Interviewer: What surface does this antibody Fv cover on its target, the TrfB transcriptional repressor protein domain-containing protein from Pseudomonadota?

Target: MAKTPTMTADEFEALRPRLRRLALDTVDIARAVLVDGMTPPDVAARYGMTRQRVHGIVKRFRAAAQEVPTGWRRVEVWLPPEMAAQVKAMADKARSDHASSGSSGVSE

Starting Fv: VH: QITLKESGPTLVKPTQTLTLTCTVSGFSLTSYTIHWIRQPPGKALEWLGVIYDKGEIGYNAAFMSRLTITKDNSKNQVVLTMNNMDPVDTATYYCARSEPGRGASDYWGQGTLVTVSS VL: DIQMTQSPSSLSASVGDRVTITCKASQDLDYDLAWYQQKPGKAPKLLIYDATALYTGVPDRFSGSGYGTDFTFTISSLQPEDIATYFCQQYLEYPYTFGQGTKLEIK

This is the structural model for those sequences.
Amino acid sequence: MAKTPTMTADEFEALRPRLRRLALDTVDIARAVLVDGMTPPDVAARYGMTRQRVHGIVKRFRAAAQEVPTGWRRVEVWLPPEMAAQVKAMADKARSDHASSGSSGVSE
Amino acid sequence: QITLKESGPTLVKPTQTLTLTCTVSGFSLTSYTIHWIRQPPGKALEWLGVIYDKGEIGYNAAFMSRLTITKDNSKNQVVLTMNNMDPVDTATYYCARSEPGRGASDYWGQGTLVTVSS
Amino acid sequence: DIQMTQSPSSLSASVGDRVTITCKASQDLDYDLAWYQQKPGKAPKLLIYDATALYTGVPDRFSGSGYGTDFTFTISSLQPEDIATYFCQQYLEYPYTFGQGTKLEIK
């Protein structure tokens, strides 16, 4: 079976805080598909589970990955410490402003 | 033949530390995951935690501050330690195994009743 | 924590009857649910995993169905040796949680 990874290990680990209650072996199943590029049938066979469960696990992780707003860009640069702190503060504010302006939950 | 057997004290006083040992046979702890689960009298089963084949541990957050799970692969033993026992901790304690990746447990020990009283 | 609500709490049926037990989860589990059988004084036995998959060596009169929040366990033709308590378990999130159990008796 062909291996088709869909994210880097670093990208995967960045999702984990959004899914922190998931069982560790569920996280391992998701990593096998999304990072290591194993197919759902191969993961199901290797770990003694159904393909349906593997697909469900992967779907949860992909949904979590999609919570990044459309049009946003990831930037990776080297900066002096003081400037790095400023960039992080800008990123935090942008996420906070987006969350407070969000969506269909206007009355909540 | 696959077996798991819980052993340890059956009576513990409040505030004392409970130590239970799960001794396994017929499979390797390096290939299977072990869970600890308890059942208070007349109540639903309550999951306490898990130690994976590779040694990683997951705890129920409600018990995390006083619960430790360890294992010794060469002795085929998994040990549960629970500090500061209280009468509400009276229950039958089970260990159970599962394949890595499968959350369901295919073999369980018979359980041991632990009573916490003065 | 994910709550598992099992019904009925007890059930009485005749040999040969079709028996149905349900579990409802407070959150979408996808397929992360198992069914167990436990007889008094005995260790639990796994019957169904991943909501629908029959565990090795389990008779095919046992089956599981459902997805998401509503799950059903069925015995197609009740046998005398099926007297037991049955319970479901979710394993999507820590802590794993269990249904309260259904005590099955023969009329």

Designer: It covers helices and adjoining loops, where R21, R53 and R60 lie among nonpolar and acidic residues. All structures and binding effects here are predicted, not measured. Numbering is sequential along each chain, and residues without a chain label are the target's.

Interviewer: Light-chain D32 forms a salt bridge with R53, and light-chain D50 touches R53 and hydrogen-bonds to T50. What does D32T/D50R do?

Designer: It greatly loosens the predicted interaction, leaving no reliable pose. Removing two acids and adding a positive charge beside R53 probably creates repulsion, though neither change is isolated.

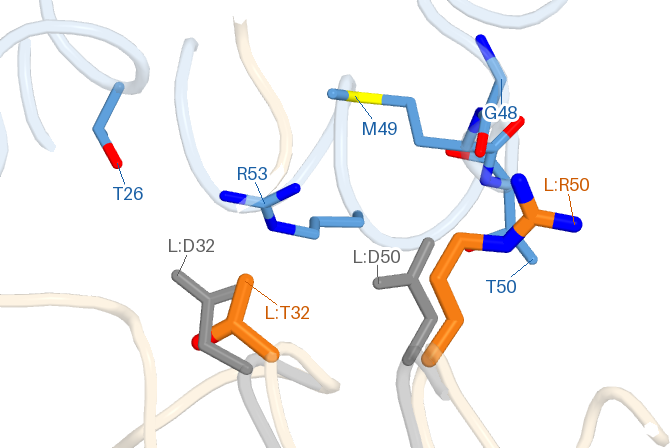
Light-chain D32T/D50R laid onto the parent pose near T50 and R53, with old side chains gray, new ones orange and target residues blue. Each close-up shows one of several predicted models, with close polar atoms joined by dashes; a bond that most other predictions lack is treated as absent in the text.

Interviewer: Heavy-chain P100, in CDR-H3, grazes Y47. How does P100W change affinity?

Designer: Predicted affinity stays about level. Tryptophan reaches D25, D28, I29 and Y47, so added contacts alone don't explain the outcome.

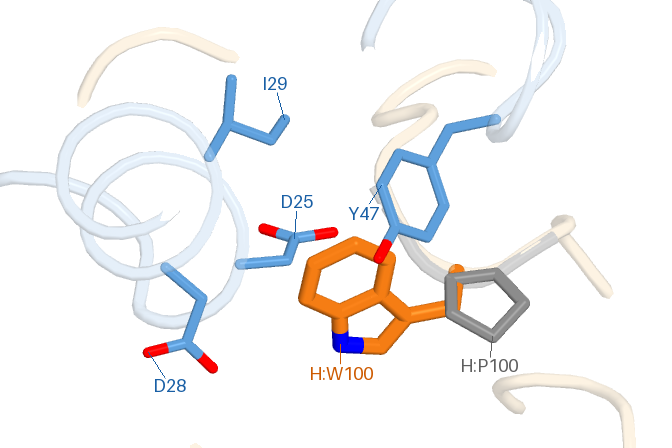
Heavy-chain P100W with D25, D28, I29 and Y47.

Interviewer: Light-chain D28, in CDR-L1, hydrogen-bonds to R60 through its backbone. Does D28G favour binding?

Designer: It seems neutral in the model, so the parent sequence stays. Glycine keeps that bond, which needs no side chain.

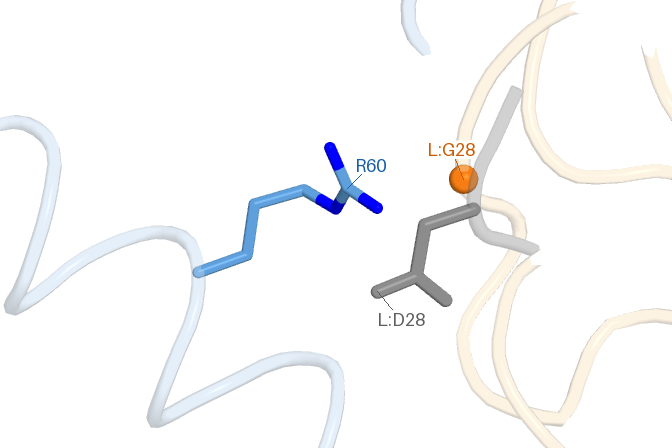
Light-chain D28G with R60.

Interviewer: Heavy-chain G103 skims R53, while light-chain L92 rests against L22 and R60 and bonds to A23's backbone. Is G103L/L92F favourable?

Designer: It is predicted to be unfavourable, with no dependable pose. Either larger side chain could crowd the interface.

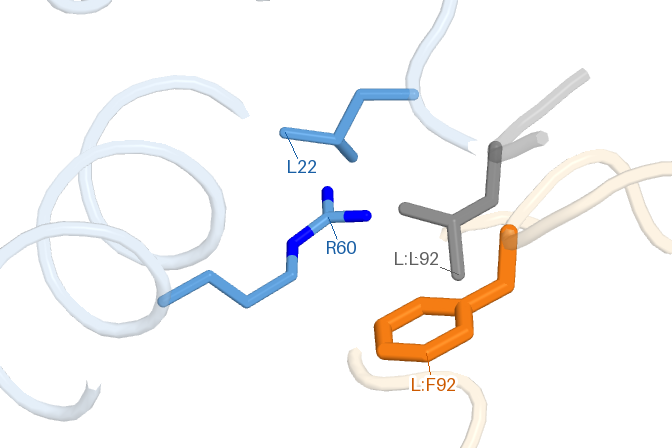
Light-chain L92F with L22 and R60.

Interviewer: Which way does binding move with heavy-chain G103W alone, at that glycine beside R53?

Designer: Sharply downward in the prediction. The pose is uncertain, but both mutants at this position suggest little room for bulk.

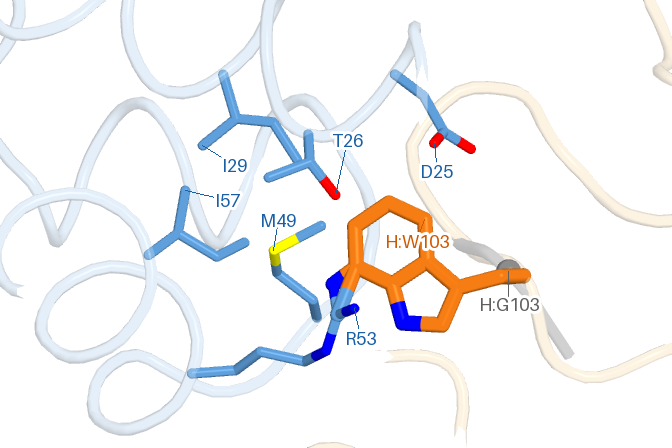
Heavy-chain G103W with T26, I29, R53 and I57.

Interviewer: Light-chain Y91, in CDR-L3, lies against R53. What does Y91G do to the interaction?

Designer: It loosens the modelled interaction severely, and no convincing pose emerges. The ring probably supports the arginine in a way glycine cannot.

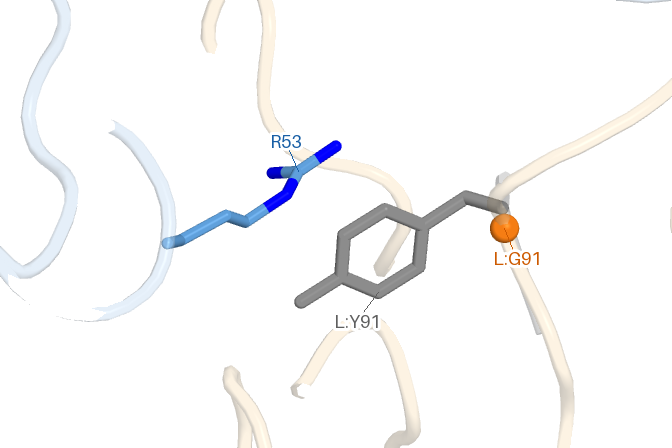
Light-chain Y91G with R53.

Interviewer: Heavy-chain G101, in CDR-H3, bonds to R53 through its backbone. How does G101L change affinity?

Designer: It raises predicted affinity, and this mutant becomes the parent sequence. Leucine keeps the bond and nestles against D25, D28, I29 and Y47, probably burying nonpolar surface that glycine leaves open. Heavy-chain Y52 also gains a hydrogen bond to D25, and the backbone of heavy-chain R102 gains one to R53.

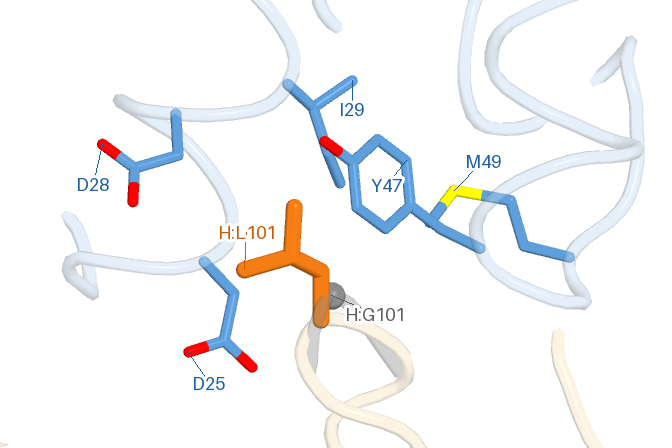
Heavy-chain G101L with D25, D28, I29 and Y47.

Interviewer: Besides that bond, heavy-chain Y52 in CDR-H2 leans on L24 and D25. Does Y52F favour binding or disfavour it?

Designer: It strongly disfavours predicted binding, leaving the pose unresolved. Phenylalanine lacks only the hydroxyl, which suggests that hydrogen bonding to D25 matters.

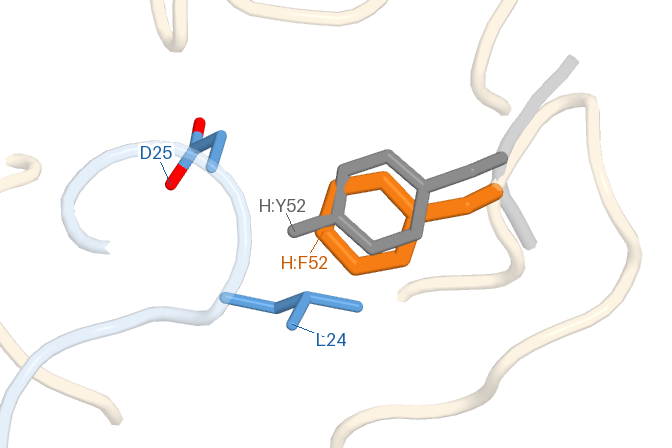
Heavy-chain Y52F with L24 and D25.

Interviewer: Light-chain D32, in CDR-L1, pairs its charge with R53. Is D32G favourable or unfavourable?

Designer: Favourable in the model, and it joins the parent sequence. Glycine makes no lasting target contact, heavy-chain L101 loses its bond to R53, and heavy-chain Y52 gains one to D25's backbone. These contacts don't readily explain the gain; perhaps the extra room lets the Fv settle differently.

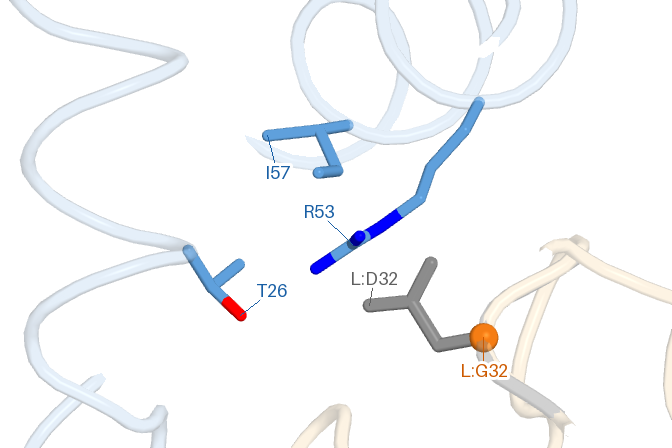
Light-chain D32G with T26, R53 and I57.

Interviewer: Light-chain L92 touches L22 and R60, and its backbone bonds to A23 and T26. Which way does L92V move binding?

Designer: Steeply downward, as computed. Valine keeps both bonds but loses the packing, probably because it is shorter. Heavy-chain Y52 also loses its bond to D25's backbone.

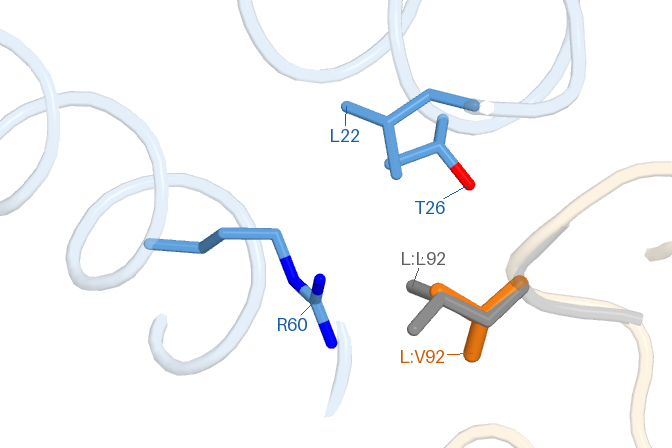
Light-chain L92V with L22, T26 and R60.

Interviewer: In CDR-L3, light-chain E93 touches L22 and forms a salt bridge with R21. Light-chain Y94 covers A23 and bonds to the backbones of R21 and L24. What does E93F/Y94W do?

Designer: It tightens the predicted interaction, and both changes carry forward. Phenylalanine lies against R21 and L22 without the salt bridge, while tryptophan keeps the R21 bond and covers A23 and L24. Light-chain D28 gains a salt bridge with R60, and light-chain L92 now packs against T26. Broader nonpolar coverage may help, but neither change can take the credit alone.

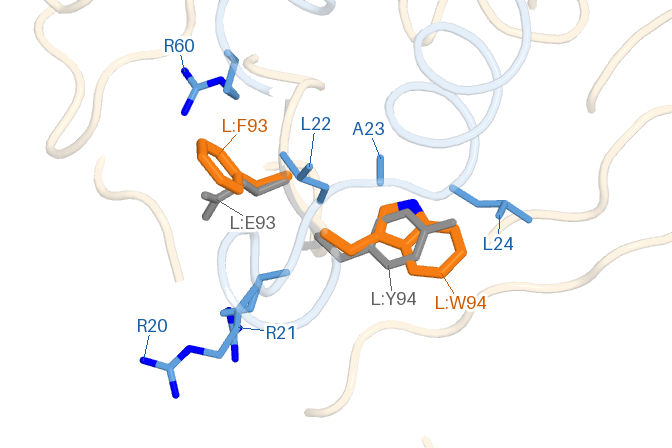
Light-chain E93F/Y94W with R21, L22, A23 and L24.

Interviewer: Light-chain D50, in CDR-L2, bonds to T50 and now pairs with R53, which light-chain Y91 also touches. How does D50N/Y91A change affinity?

Designer: It lowers expected affinity greatly. Asparagine retains the bond to T50's backbone but loses the one to its side chain, along with the salt bridge. Alanine offers R53 just a backbone bond. Losing charge and ring together probably leaves that arginine poorly held.

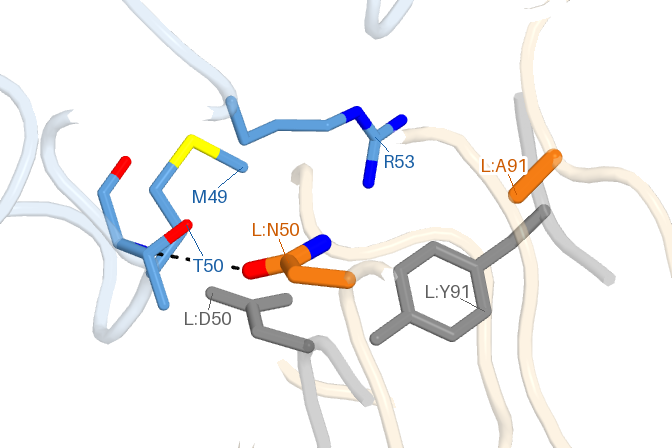
Light-chain D50N/Y91A with M49, T50 and R53.

Interviewer: With light-chain L92 now against T26, does L92V favour binding in this parent sequence?

Designer: It looks neutral in the prediction, and leucine stays. The backbone bonds persist, though the T26 packing and two salt bridges elsewhere disappear. Shortening may cost less because leucine no longer rests on L22 and R60.

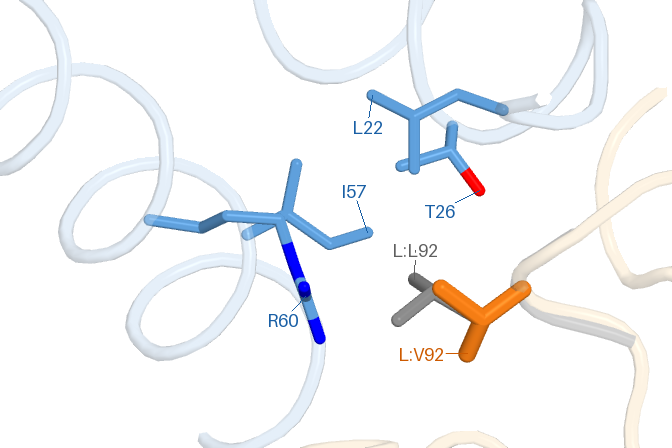
Light-chain L92V with L22, T26, I57 and R60.

Interviewer: Heavy-chain L101 covers D25, D28, I29 and Y47, while light-chain L29 only brushes R60. Is L101T/L29Q favourable?

Designer: It is computed to be highly unfavourable, with no trustworthy pose. Threonine may cover that patch poorly, or glutamine may unsettle CDR-L1; their effects can't be separated.

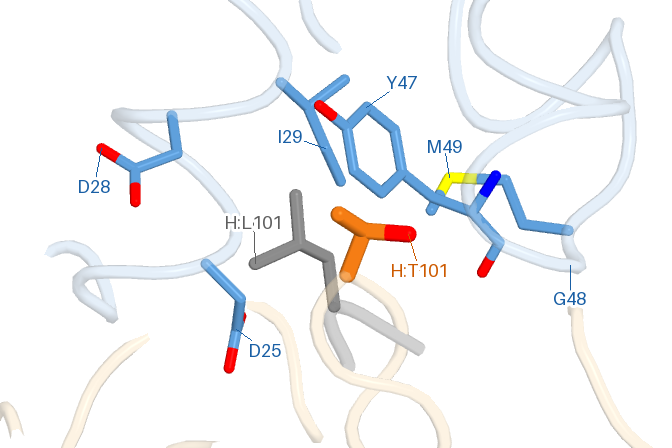
Heavy-chain L101T laid onto the parent pose near D25, D28, I29 and Y47.

Interviewer: At that same patch, which way does heavy-chain L101G alone move binding?

Designer: Downward: predicted binding deteriorates. Glycine makes backbone bonds to Y47 and R53, but the packing disappears and heavy-chain Y52 loses a bond to D25. The new bonds apparently cannot replace leucine's coverage.

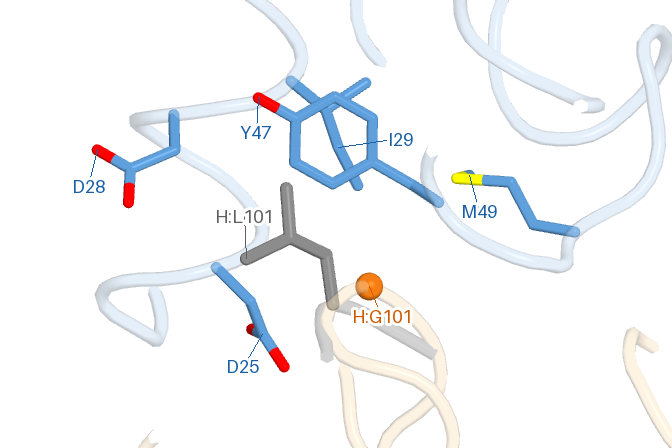
Heavy-chain L101G with D25, D28, I29 and Y47.

Interviewer: Which design ranks best overall?

Designer: The one with heavy-chain G101L and light-chain D32G/E93F/Y94W, predicted to bind far better than the start.

Its sequence: VH: QITLKESGPTLVKPTQTLTLTCTVSGFSLTSYTIHWIRQPPGKALEWLGVIYDKGEIGYNAAFMSRLTITKDNSKNQVVLTMNNMDPVDTATYYCARSEPLRGASDYWGQGTLVTVSS VL: DIQMTQSPSSLSASVGDRVTITCKASQDLDYGLAWYQQKPGKAPKLLIYDATALYTGVPDRFSGSGYGTDFTFTISSLQPEDIATYFCQQYLFWPYTFGQGTKLEIK

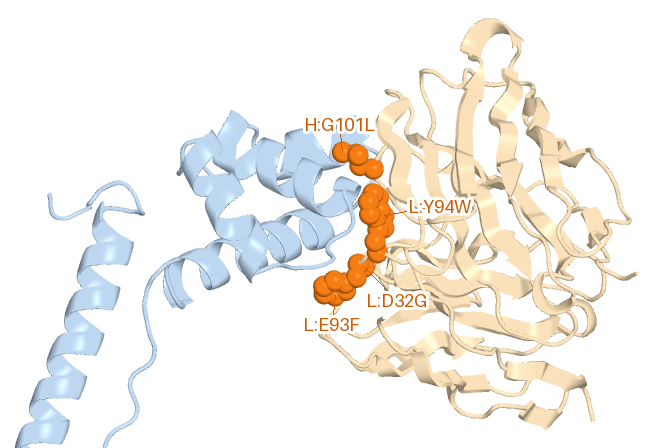
The final complex, with the target pale blue, the binder pale orange and changed side chains as orange spheres.

Interviewer: What does this target want from a binder?

Designer: The predictions favour leucine at heavy-chain 101 against I29 and Y47, and tyrosine at heavy-chain 52 bonding to D25. Around R53, they favour an acid at light-chain 50, a ring at light-chain 91 and glycine at light-chain 32. Along R21 to L24, they prefer aromatics at light-chain 93 and 94, judged as a pair, with leucine the safer choice at light-chain 92. They argue against bulk at heavy-chain 103, removing the heavy-chain Y52 hydroxyl, and probably placing positive charge beside R53.